# A nanobody against a Burkholderiales BolA family protein

Target, a BolA protein family transcriptional regulator from Burkholderiales: MNTLAITAPNMEQRLREKLTPTALQVLDESHAHDGHAGANGTGFGTHFRVRIASPMFTGLPRVRQHRLVYDALQEFIDRGAHAIAIEIL

Starting nanobody (VHH): QVQLQESGGGLVQAGGSLRLSCAASGNISRFNDVGWYRQAPGKEREFVAAIFRSGIGFYADSVKGRFTISRDNAKNTVYLQMNSLKPEDTAVYYCASDDLRYWGQGTQVTVSS

Here is the predicted structure of the unmutated complex.
Amino acid sequence: MNTLAITAPNMEQRLREKLTPTALQVLDESHAHDGHAGANGTGFGTHFRVRIASPMFTGLPRVRQHRLVYDALQEFIDRGAHAIAIEIL
Amino acid sequence: QVQLQESGGGLVQAGGSLRLSCAASGNISRFNDVGWYRQAPGKEREFVAAIFRSGIGFYADSVKGRFTISRDNAKNTVYLQMNSLKPEDTAVYYCASDDLRYWGQGTQVTVSS
Repeated sequence: MNTLAITAPNMEQRLREKLTPTALQVLDESHAHDGHAGANGTGFGTHFRVRIASPMFTGLPRVRQHRLVYDALQEFIDRGAHAIAIEIL
Repeated sequence: QVQLQESGGGLVQAGGSLRLSCAASGNISRFNDVGWYRQAPGKEREFVAAIFRSGIGFYADSVKGRFTISRDNAKNTVYLQMNSLKPEDTAVYYCASDDLRYWGQGTQVTVSS
């Protein structure tokens, strides 16, 4: 399994490892955005939605909950996953 | 000891723009999650925006699409670009470290109708 590819399954695996979620879904929304700029035709995503609940969020303000998710996904962000929408469940 | 200093506030008409600066003593990389907060008279201090160590900005719903946060590590400075300002944006704006232990003194932003 290539854990460095920017895909929803790889991001889910990283989030499970880092944040022990009680609910998790990563959706690749690149097709909804892909109509022109930046599309390269490979289907590897630049736009994702993360729906997540985690006991690690307890007691944190929303900005810190979002920080935890972005920190966990830092490697994917460095490689080009730049449009990540987070829904805290 | 770390010190934060805001600047760039002022009086602006509705629809106008301002850019706030938060200068830090020392290396701002210690404050990769630097945030802006604001407090209007008679109201509680509220979160406005933060920039994460990833470089991604996170915004309160009330300012999303109008405000942009950025960072210049060479200058140890975080910026808040505020566009399409509304009278309800009137407040004292503070920058703060991620642990909320270090705050600036605040800069006044007044948006007239």

The target surface of interest is a helical stretch carrying R62, V63, R64, H66, R67, Y70 and Q74, flanked by P61 in a loop and by I84, I86 and E87 on a strand. It mixes positive charges with nonpolar and aromatic side chains.

Every structure and outcome here is a model prediction, and none is an experimental result. Numbering is sequential along each chain, with no antibody scheme. All mutations are in the binder, and each candidate is made from the parent, the best design so far. The first parent is the starting nanobody, which has no reliable modelled position on the target.

## The CDR2 and CDR3 loops

The first candidate changes R to Y at position 53 and F to V at position 58, both in CDR2, where no contacts can be assigned. It is predicted to be a weaker binder than the parent. Its placement is also uncertain, so the effects of losing a charge and shrinking a side chain cannot be separated.

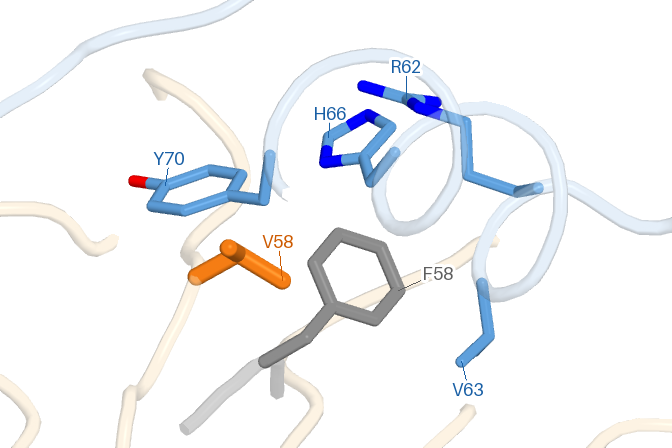
F to V at position 58 near target R62, V63, H66 and Y70, with the old side chain gray, the new one orange and target residues blue. The close-ups each come from a single predicted structure, whose polar contacts are dashed; only those that persist from model to model count as bonds in the text.

Next come R to N at position 53 and, in CDR3, D to E at position 98, neither with known partners. In this binder, the pair reduces predicted binding. One removes a positive charge and the other lengthens an acid, but no dependable pose shows which matters.

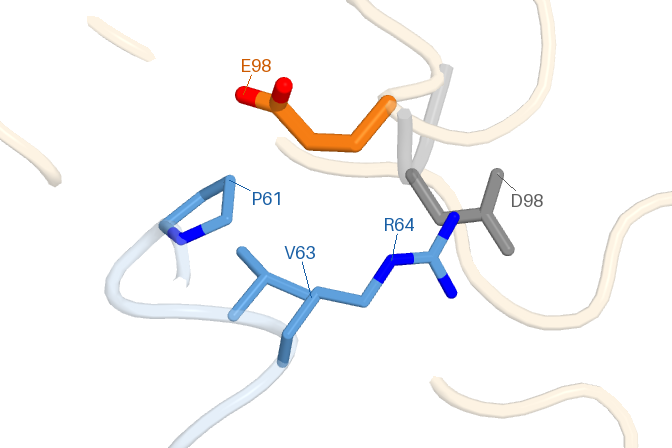
D to E at position 98 near target P61, V63 and R64, with the old binder laid onto the new pose.

Two CDR3 residues without assigned contacts change together: S to L at position 97 and L to I at position 100. Following these mutations, modelled binding falls. The loop is more hydrophobic, yet the binder remains unplaced.

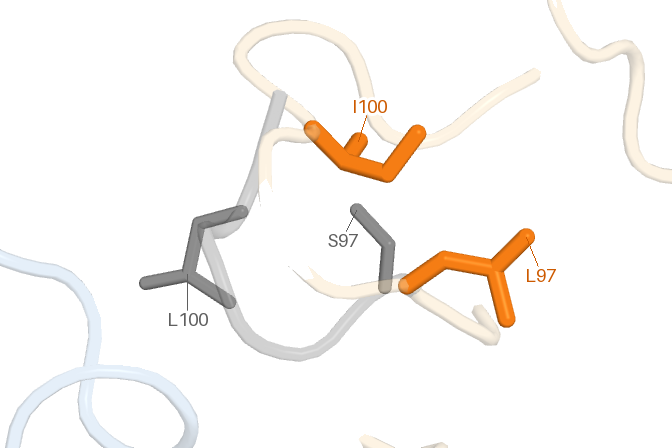
S to L at position 97 and L to I at position 100, with the old binder laid onto the new pose and no target residue close enough to draw.

Another candidate pairs R to K at position 53 with D to E at position 98, again with no old contacts to go on. This set underperforms the parent in the prediction. Both charges are preserved, and the structure is too uncertain to explain the loss.

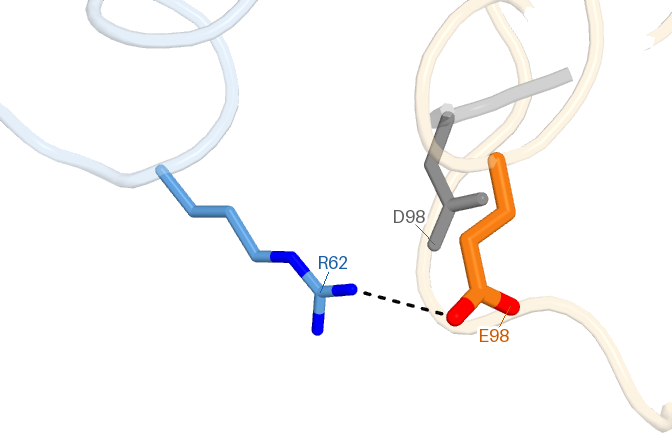
D to E at position 98 near target R62, with the old binder laid onto the new pose.

The mutations I to L at position 56 in CDR2 and L to R at position 100 in CDR3 replace residues whose partners are unresolved. In this variant, predicted recognition of the target is poorer. An extra arginine may suit an arginine-rich surface badly, though no trustworthy pose supports that guess.

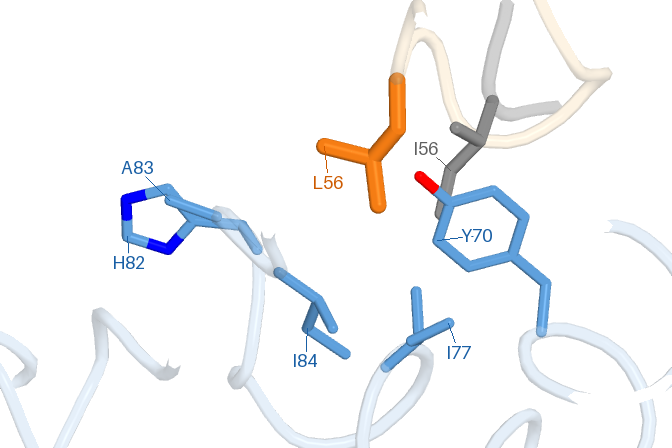
I to L at position 56 near target Y70, I77, H82, A83 and I84.

Within CDR2, A to R at position 50 joins R to Q at position 53, neither having defined contacts. Benchmarked against the parent, the candidate ranks lower for predicted binding. It too lacks a settled position, so the parent is still the starting sequence.

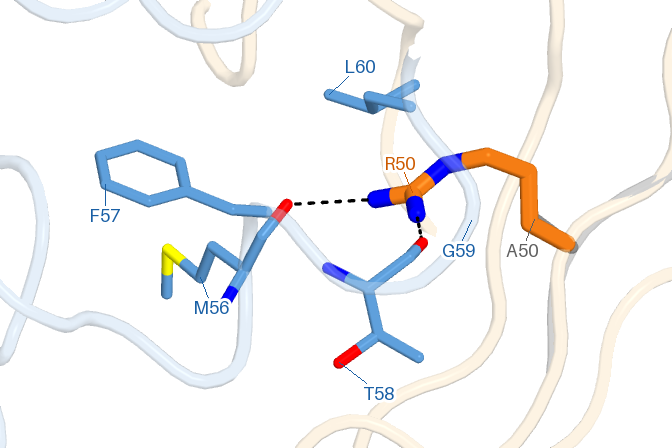
A to R at position 50 near target M56, F57, T58, G59 and L60, with the old binder laid onto the new pose.

## CDR2 and the helix face

A single mutation, S to A at position 54, removes a hydroxyl from a CDR2 residue with no assigned partner. The variant behaves as an improved binder in the model and becomes the parent. The nanobody now has a credible pose, with its A54 against target I77. A methyl group plausibly suits that nonpolar neighbor in this arrangement.

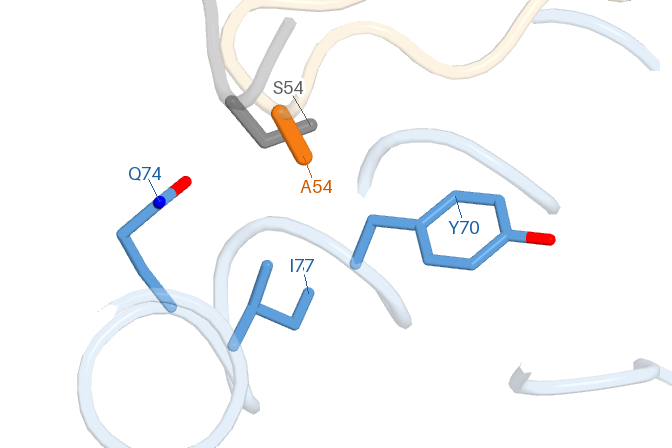
S to A at position 54 near target Y70, Q74 and I77.

The next candidate carries A to G at position 50 and I to L at position 56. In the parent, A50 grazes target V63 and I56 rests on target Y70. Together the mutations greatly boost predicted binding, and both carry forward.

The new residues keep the same partners, but the binder shifts. Its framework residue F47 moves from target V63 to R62, and its D98 now lies against target V63 and R64. Binder N32 leaves target R67, and binder F52 leaves target V63. Removing a methyl at position 50 may make room for this seating, although a reshaped side chain at 56 could also contribute.

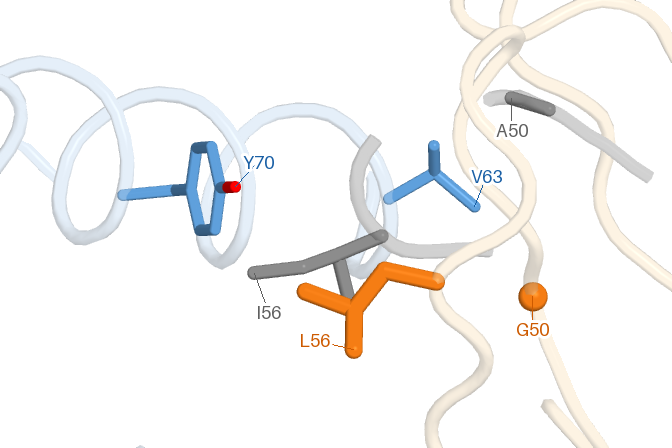
I to L at position 56 and A to G at position 50, with target V63 and Y70.

## Around target V63, R64 and R67

In CDR3, D to L at position 98 accompanies D to E at position 99. Binder D98 contacts target V63 and forms a salt bridge with target R64, while D99 only brushes target P61 and R64. After these mutations, predicted binding is sharply reduced. No reliable pose remains. Leucine cannot pair with an arginine's charge, making position 98 the likelier cause, though it is not changed alone.

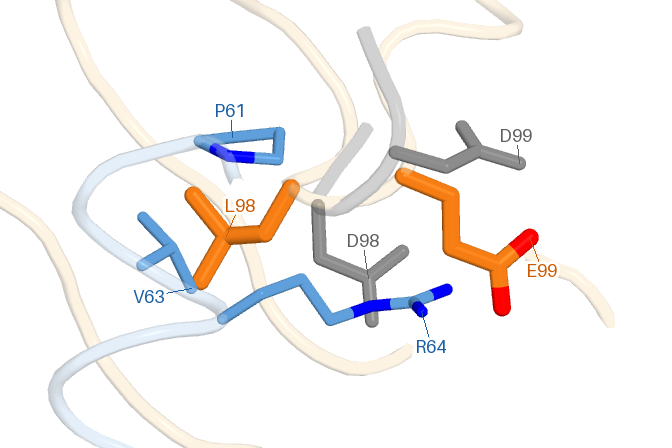
D to L at position 98 and D to E at position 99 near target P61, V63 and R64, with the variant laid onto the parent's pose.

Another pair is G to E at position 35 in CDR1 and F to L at position 52 in CDR2. Binder G35 lies just within reach of target V63, and F52 sits against target H66, R67 and Y70. The set falls far below the parent in the prediction.

E35 now presses on target V63, and L52 meets target V63, R67 and Y70. Binder D33, A54 and F58 pick up target V63, Y70 and R62, respectively, but D98 loses its contacts, including the salt bridge. A charged side chain crowded against a valine may push the interface out of register.

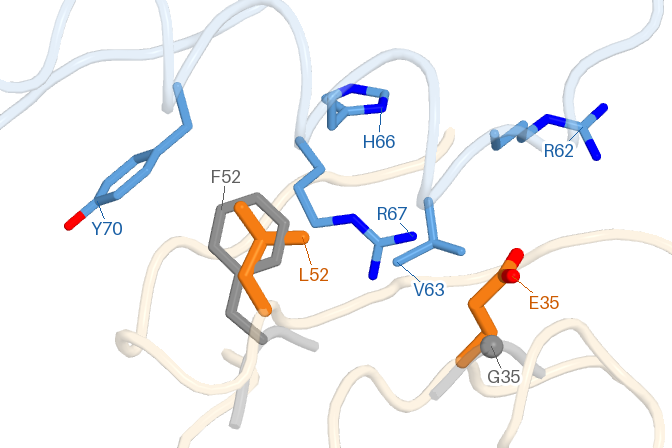
F to L at position 52 and G to E at position 35 near target R62, V63, H66, R67 and Y70.

The following candidate has D to F at position 33 in CDR1 and D to E at position 98. These aspartates form salt bridges with target R67 and R64, respectively. Modelled recognition is much poorer in this variant. The pose becomes uncertain, perhaps because phenylalanine removes one charge pair while the longer glutamate strains the other.

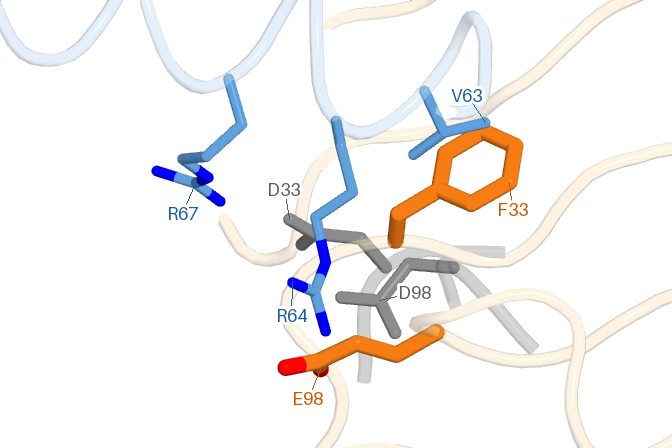
D to E at position 98 and D to F at position 33 near target V63, R64 and R67, with the variant laid onto the parent's pose.

F to N at position 58 replaces a ring that lies against target V63 and H66. Compared with the parent, this candidate ranks far lower for predicted binding. It loses its defined placement, and this mutation alone is responsible. A small polar amide probably cannot cover the valine and histidine as the phenyl ring does.

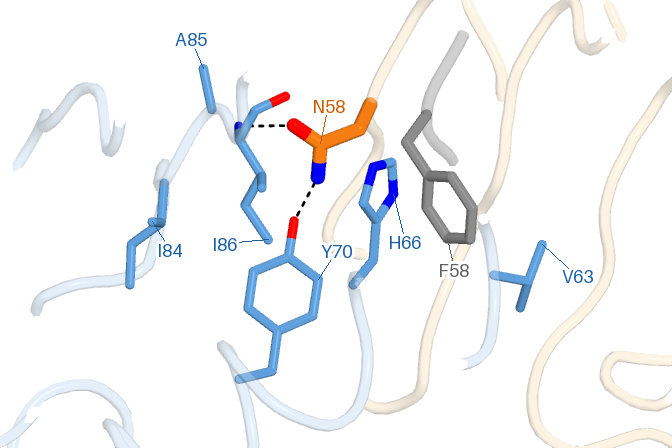
F to N at position 58 near target V63, H66, Y70, I84, A85 and I86.

N to K at position 32 in CDR1 comes with G to A at position 50. Binder N32 has no consistent partner, and G50 skims target V63. The variant is expected to be a severely compromised binder. No dependable pose survives. The lysine could be repelled by nearby target arginines, or the restored methyl could crowd V63.

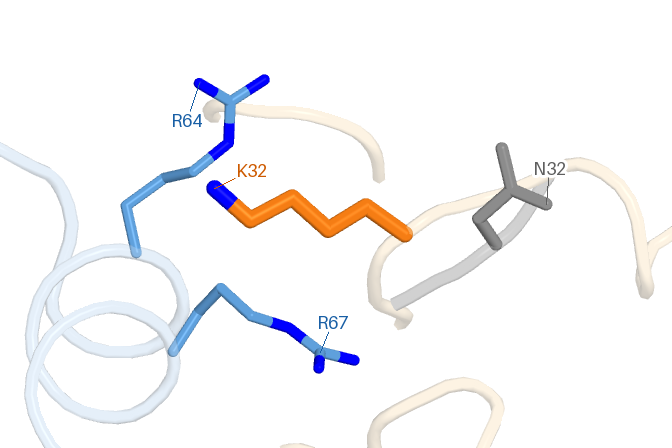
N to K at position 32 near target R64 and R67, with the variant laid onto the parent's pose.

D to S at position 33 and R to K at position 53 both involve target R67, which forms a salt bridge with D33 and lightly touches R53. In this binder, the pair strongly reduces predicted binding. The model no longer places it reliably. Loss of the acid at 33 is the more plausible cause, since the other mutation conserves charge at a marginal contact.

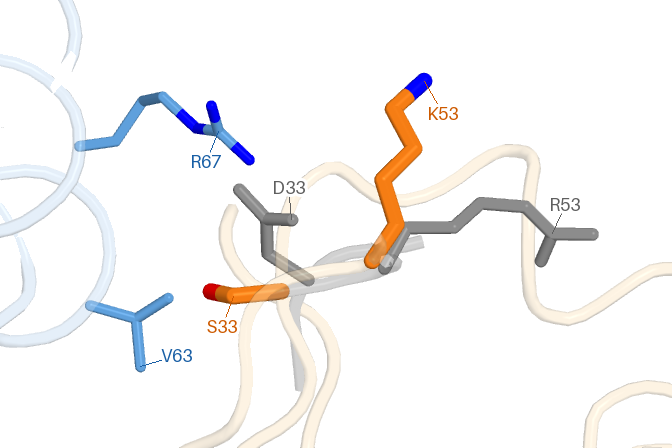
D to S at position 33 and R to K at position 53 near target V63 and R67, with the variant laid onto the parent's pose.

## Around target H66, Y70 and the strand

A candidate combines N to G at position 32 with F to L at position 52. Binder N32 makes no lasting contact, while F52 lies on target H66, R67 and Y70. Following these mutations, predicted binding is enhanced, and this becomes the parent.

G32 also lacks a steady partner, and L52 keeps the ring's partners. Binder D33 gains target V63, and binder L56 reaches target I86. A more flexible CDR1 or a smaller side chain at 52 may allow a closer fit. Since leucine is tolerated here, the glutamate at 35 looks the likelier culprit in the earlier candidate carrying L52.

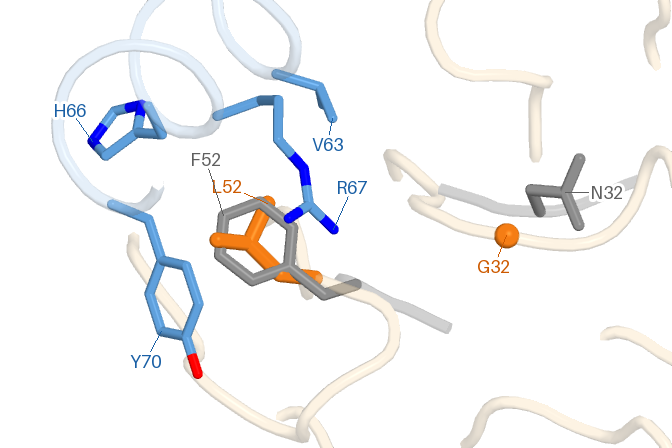
F to L at position 52 and N to G at position 32, with target V63, H66, R67 and Y70.

F to Y at position 58 is paired with D to I at position 98. Binder F58 covers target V63 and H66, and D98 contacts target V63 and pairs with R64. This set is computed to underperform the parent by a wide margin. Its placement is unresolved. Isoleucine removes the salt bridge, and the tyrosine hydroxyl may be an additional burden.

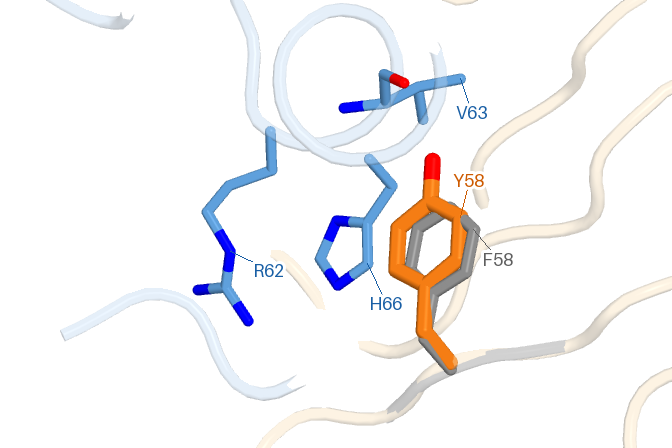
F to Y at position 58 near target R62, V63 and H66, with the variant laid onto the parent's pose.

In CDR2, A to D at position 54 joins L to F at position 56. Both old residues now rest on target Y70, and L56 also touches target I86. Predicted recognition is better in this variant, and both mutations are kept.

D54 stays against Y70 and adds a salt bridge with target R67. F56 spans target Y70, I84 and I86, while binder D33 loses its contact with target V63. The new charge pair and the broader nonpolar coverage are both plausible gains, and neither is tested alone.

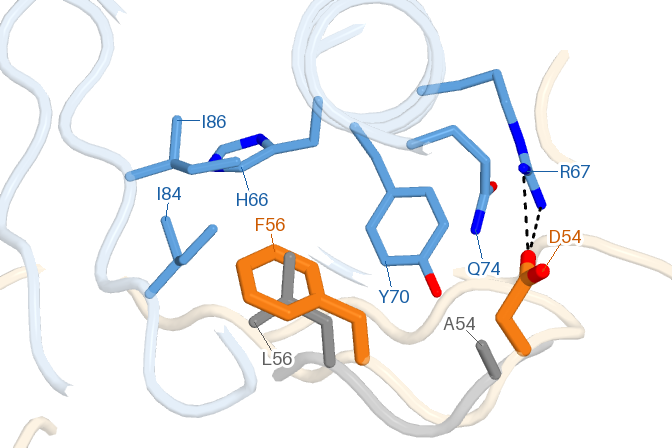
L to F at position 56 and A to D at position 54 near target H66, R67, Y70, Q74, I84 and I86.

## The whole complex

That last candidate is the best overall, with a confidently modelled interface and far better predicted binding than the start. It carries N to G at position 32, A to G at 50, F to L at 52, S to D at 54 (by way of A) and I to F at 56 (by way of L).

Final sequence: QVQLQESGGGLVQAGGSLRLSCAASGNISRFGDVGWYRQAPGKEREFVAGILRDGFGFYADSVKGRFTISRDNAKNTVYLQMNSLKPEDTAVYYCASDDLRYWGQGTQVTVSS

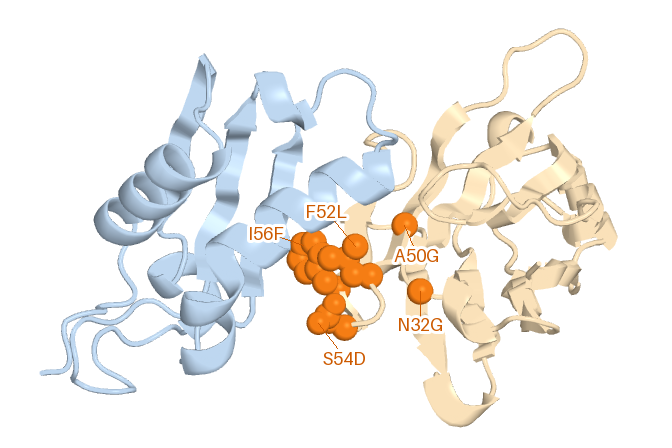
The final complex, with the target pale blue, the binder pale orange and side chains that differ from the start as orange spheres.

## What this target wants

The predictions favor acids facing the helix's arginines: binder D33 and D54 at target R67, and binder D98 at target R64. Every candidate that replaces D33 or D98 fares worse, even with glutamate at 98, though each carries a second mutation.

They also favor nonpolar side chains across the rest of the site. Binder F58 covers target V63 and H66, and has the clearest support from a single mutation. Binder L52 lies on target R67 and Y70, and F56 extends from Y70 to target I84 and I86. Binder F47 and L100 rest on target R62 and P61.

Beside target V63, the models appear to prefer glycine at binder positions 35 and 50. They argue against adding bulk there, putting a small polar residue at 58 or removing the paired acids, and, more tentatively, against bringing new positive charge toward the target's arginines.